Fitting a helical minibinder to a polyketide cyclase/dehydrase family protein

A surface rich in glycine, alanine and other nonpolar residues offers few side chains for hydrogen bonding, so a binder must recognize it largely by shape. This was the problem posed by a mostly helical site, with arginines along its rim, on an Amycolatopsis protein of the polyketide cyclase/dehydrase and lipid transport family.

Target sequence: MTEQQLPVLDEHRIVVHADAETTWRAVNQVAEHFSGRLATAYAWAVRCADWKATGPRPLAEGSTVPGFRVAVAERPHRLVLAGRHLFSEYRLTFRLESVSEEQTVVRAESRARFPGVAGAGYRLLVVGSGGHVFGMRRLLGTIARLANG

Starting binder sequence: QRRRERERLARAFRDEREEWRAFQEFLAAAERQLERLRRRARRHRHHGHHYDPDSDDYYDDPERRSRAEPLLEAAERILDHFREVFDMLERLLR

The 94-residue binder presented two helices to the site. Each candidate was made from the best design so far, called the parent, and compared with it. All structures and outcomes were computed from models of the complex, and none was measured.

The first candidate, A74→L, was predicted to be strongly deleterious. A74, in the binder's second helix, had rested against target V117, but with leucine there the complex could not be modelled with confidence. The space probably suited a methyl group and could not take the longer side chain.

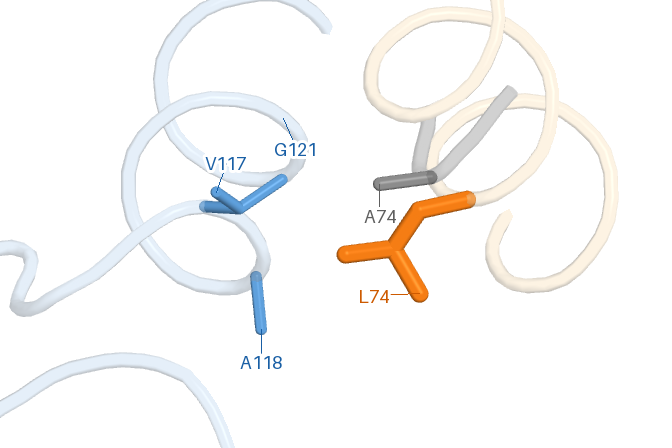
A74→L near target V117, A118 and G121, with the old side chain gray, the new one orange and target residues blue. Throughout, dashed lines are the polar contacts of just the one model drawn; the text follows the consensus of the predictions, so the two can differ.

A22→Y, in the first helix, was predicted to be neutral. The alanine had only grazed target F134 and R138, whereas the tyrosine lay against both. There seemed to be room for a ring, but filling it brought no advantage.

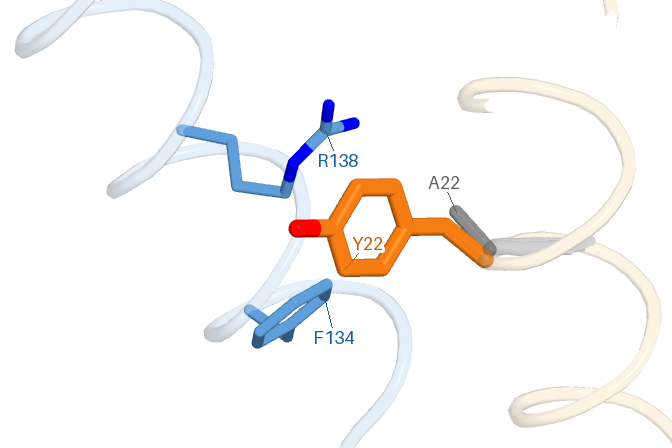
A22→Y beside target F134 and R138.

Together, L9→V and A74→I were predicted to be deleterious. Shortening binder L9 gave up its contacts with target Q29, H33 and L146. I74 kept target V117 and reached A118, while binder L34 and F82 parted from target L124 and Y122, respectively. Crowding at position 74 would fit the leucine result, although either edit could have been responsible.

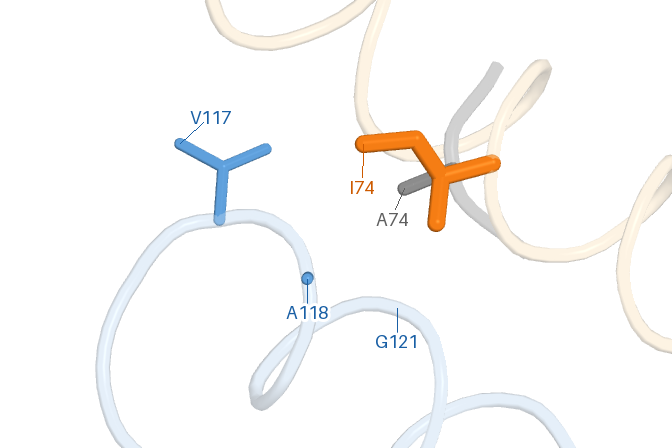
A74→I near target V117, A118 and G121.

The prediction for E16→D was deleterious. E16, in the first helix, had formed a salt bridge with target R37. Aspartate, with the same charge but one methylene fewer, made no lasting contact, and binder A30 and L34 also lost their hold on target L125 and L124. Reach evidently mattered as well as charge.

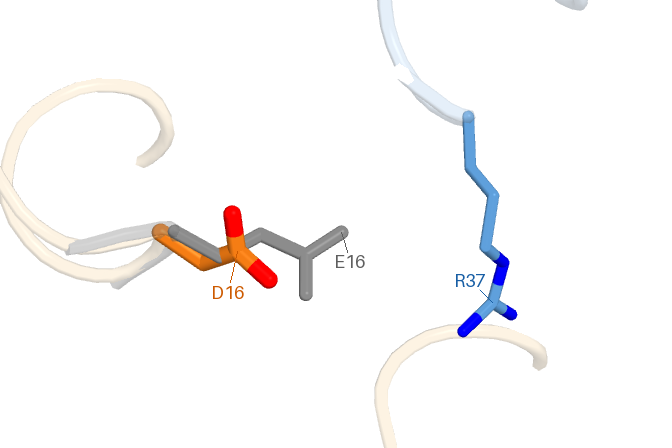
E16→D beside target R37.

E16→G was predicted to be severely deleterious, and it yielded no reliable model of the complex. Glycine removed the carboxylate that had paired with target R37, and it also tends to destabilize helices. The two effects together may explain why it fared worse than aspartate.

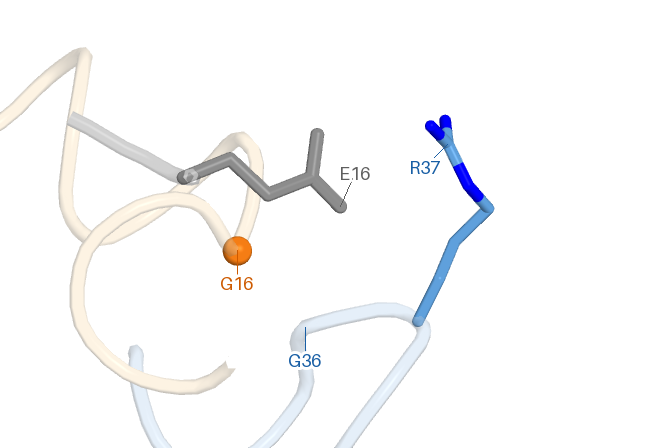
E16→G near target G36 and R37.

The pairing of F13→Q with L71→V was predicted to be beneficial. Binder F13 had lain against target V30, H33, T142 and L146; glutamine left this patch, and binder L9 and A12 came away from L146 too. In the second helix, V71 kept the leucine's contact with target A120 but not with L124. Shedding bulk may have let the helices settle better, but the lost contacts did not themselves explain the gain, and neither edit was tested alone. This candidate became the parent.

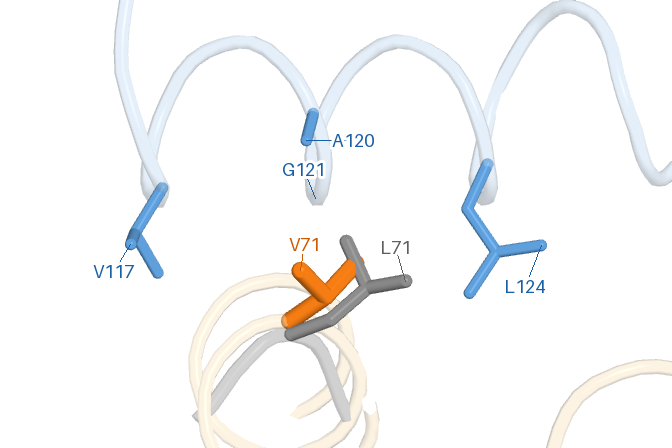
L71→V among target V117, A120, G121 and L124.

On this new parent, L9→V was predicted to be neutral. Position 9 now engaged the target with neither leucine nor valine, so the edit had little to disturb. This did not settle its role alongside A74→I, when L9 had still been part of the interface.

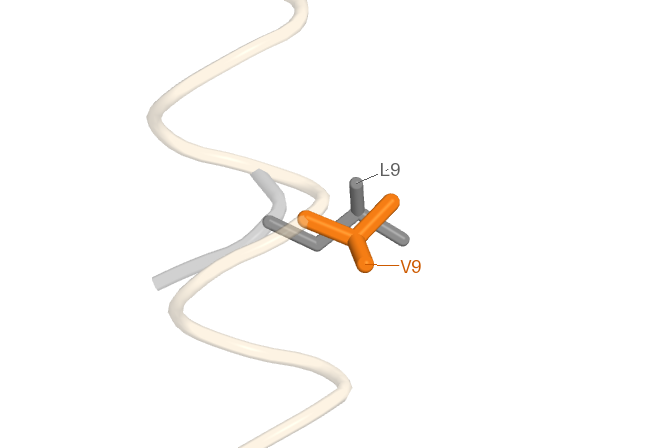
L9→V, with no target residue near enough to be drawn.

A beneficial effect was predicted for Q33→K. In the first helix, the glutamine had touched target G128 and S129, while the lysine retained only G128. Lysine's methylene chain can lie over a glycine and leave its charge in water, but no new salt bridge appeared and the contacts left the gain unexplained. The edit was carried forward into the parent.

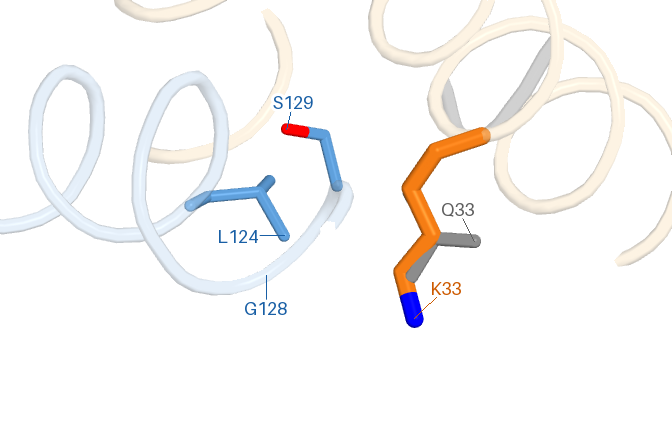
Q33→K near target L124, G128 and S129.

The candidate carrying A75→V and H81→Y was predicted to be deleterious. Y81 preserved the histidine's hydrogen bond to the backbone of target A45. V75 added target L124 to the alanine's contact with G121, but binder F26 lost target V126 and G131. A branched side chain facing a glycine may have wedged the helices apart, although the tyrosine could not be excluded as the cause.

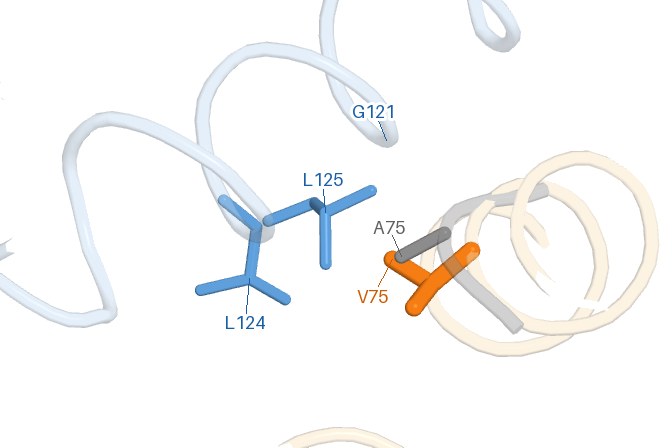
A75→V facing target G121, L124 and L125.

Combining A22→F with L89→V was predicted to be neutral. F22 added target G135 to the alanine's contact with R138. V89, late in the second helix, met target L38, where leucine had only brushed R37 and A41. Binder H81 meanwhile lost its hydrogen bond to target A45, so contacts were redistributed without net gain.

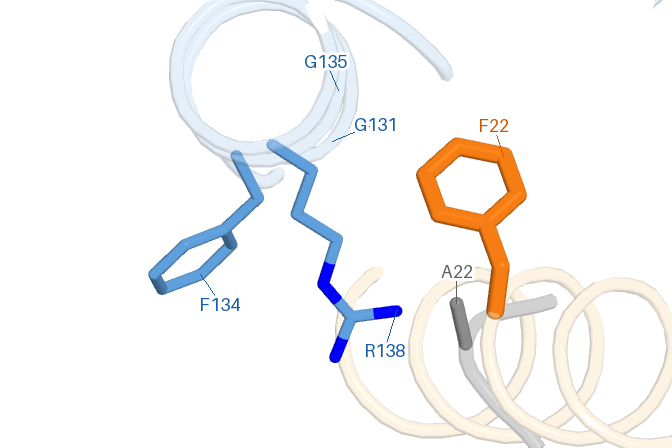
A22→F near target G131, F134, G135 and R138.

A22→F with F82→M also had a neutral predicted effect. F22 covered target F134, G135 and R138. In the middle of the interface, M82 kept the phenylalanine's contacts with target Y42 and L125 and exchanged V46 for Y122. A flexible nonpolar chain could apparently stand in for the ring in this background.

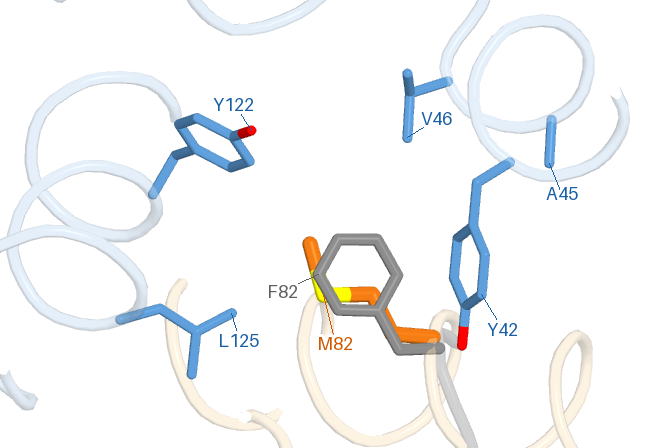
F82→M among target Y42, A45, V46, Y122 and L125.

Alone, A22→F was predicted to make no real difference. The ring again extended the alanine's contact from target R138 to F134 and G135, with as little effect as tyrosine. It was therefore unlikely to have masked a large cost from L89→V or F82→M.

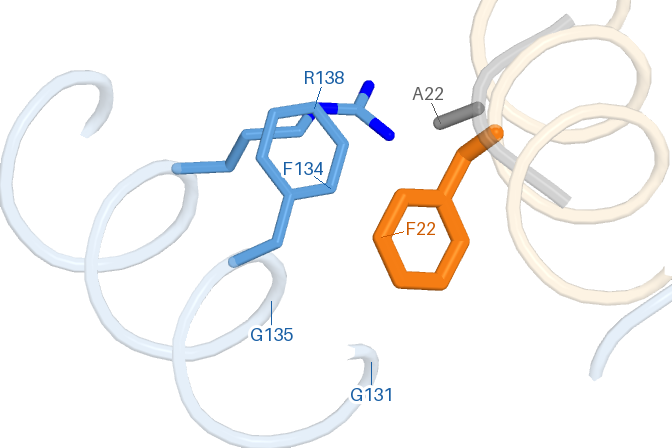
A22→F alone, beside target G131, F134, G135 and R138.

L37→F together with L72→Q was predicted to be deleterious. Binder F37 met target L124 as the leucine had, while Q72 gave up a marginal contact with that same residue. A rigid ring may have fitted less well, or glutamine may have weakened the packing between the binder's own helices; the contacts did not decide the matter.

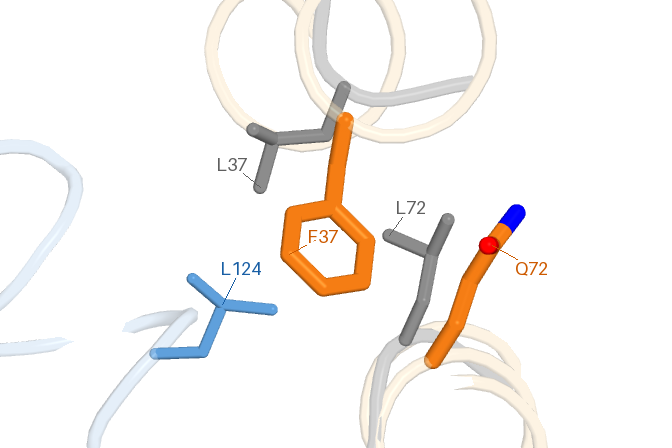
L37→F and L72→Q around target L124.

For Q1→M with L9→V, the predicted effect was neutral. Neither the binder's N-terminal residue nor position 9 held the target before or after. Some contacts shifted along the distant second helix without changing the outcome.

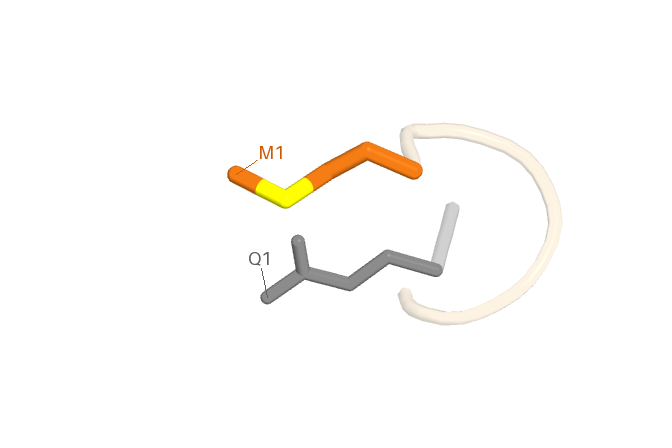
Q1→M, with no target residue within drawing range.

H81→L was predicted to be neutral as well. Leucine could not replace the histidine's hydrogen bond to the backbone of target A45, and it only skimmed A45 and V46. That bond thus seemed dispensable, though new contacts from binder V85 and L89 to target A41 may have compensated.

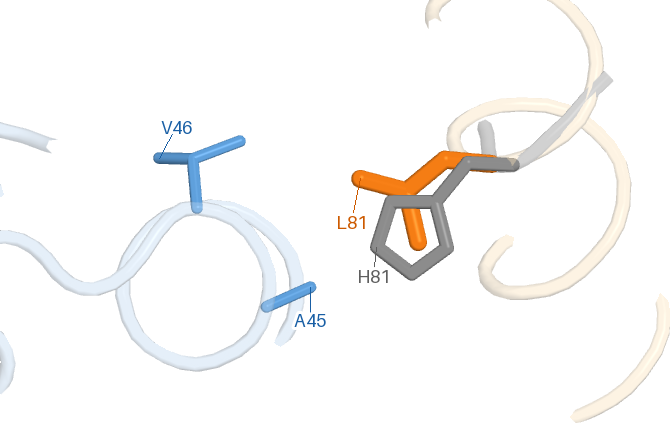
H81→L beside target A45 and V46.

L9→V, tried alone on the parent containing K33, was again predicted to have no appreciable effect. Both side chains stayed clear of the target, and no other contact changed.

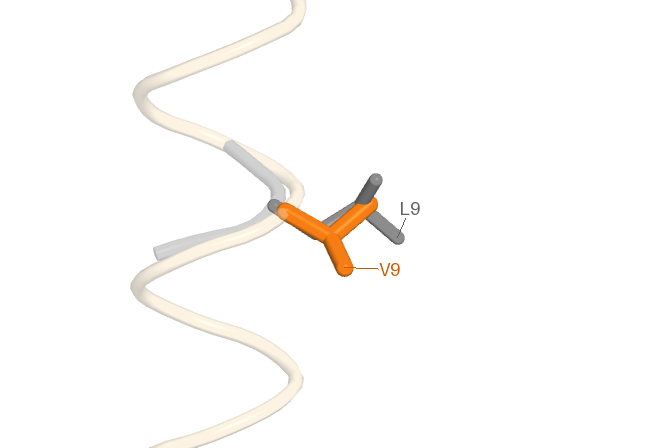
L9→V in the K33 parent, with no target residue close enough to show.

A neutral result was predicted for E19→L. Binder E19 had formed a salt bridge with target R138 in the starting design, but in this parent it only grazed L38 and R138. Leucine lay against target F34 and L38, apparently trading a weak charge interaction for nonpolar contact of similar value.

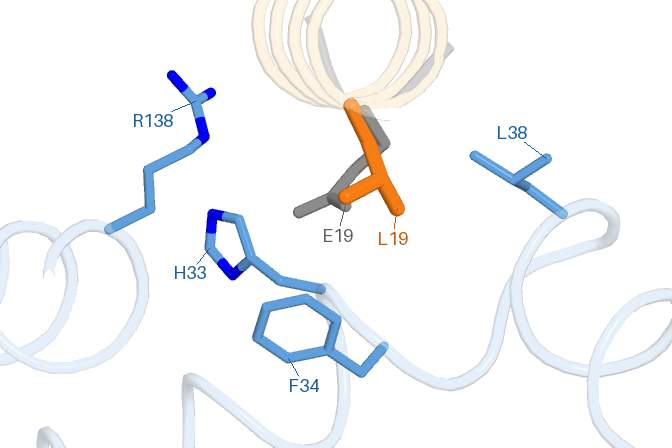
E19→L near target H33, F34, L38 and R138.

V71→I was predicted to be neutral. Both β-branched residues touched target A120, and the extra carbon found no new partner.

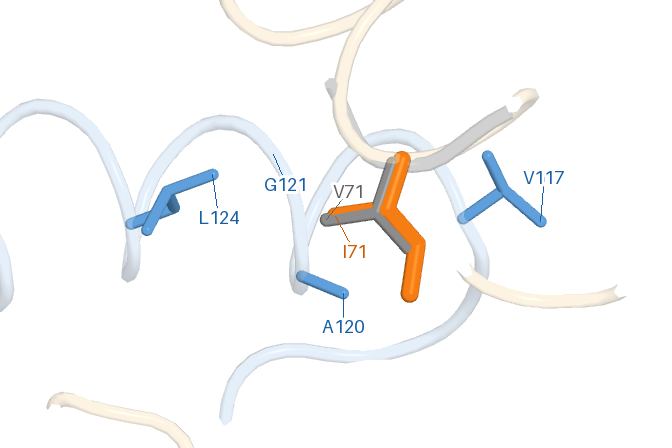
V71→I near target V117, A120, G121 and L124.

The best design overall carried F13→Q, Q33→K and L71→V. Its interface was modelled with confidence, and its predicted improvement over the starting design was large.

Final binder sequence: QRRRERERLARAQRDEREEWRAFQEFLAAAERKLERLRRRARRHRHHGHHYDPDSDDYYDDPERRSRAEPVLEAAERILDHFREVFDMLERLLR

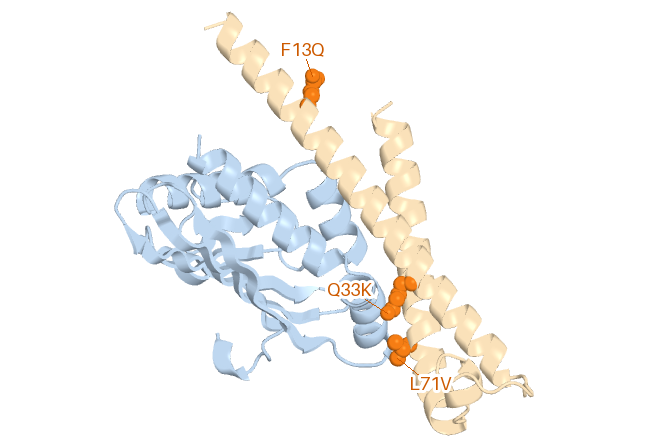
The final complex, with the target pale blue, the binder pale orange and the side chains that differ from the start shown as orange spheres.

Against this target, the predictions favor a close-fitting nonpolar face with a salt bridge at its edge. In the final model, binder F26, A30, I78, L79 and F82 surrounded target L125, while binder L34 and L37 covered target L124. Binder W20, F23 and F86 gathered around target L38, with F23 and F86 also reaching Y42. Most of these binder residues were never varied, so their importance was inferred from their contacts.

The predictions favor glutamate at binder position 16, long enough to reach target R37, and disfavor aspartate or glycine there. They favor alanine at 74, opposite target V117, and more tentatively at 75, opposite G121; bulkier residues at these close approaches are best avoided, as is the combination of F37 and Q72. Lysine is favored over glutamine at 33, and glutamine at 13 is favored in combination with valine at 71, where isoleucine served equally well. Positions 9, 19, 22 and 81 accepted other side chains in the improved design, and extra contacts from 19 or 22 brought no predicted gain in binding.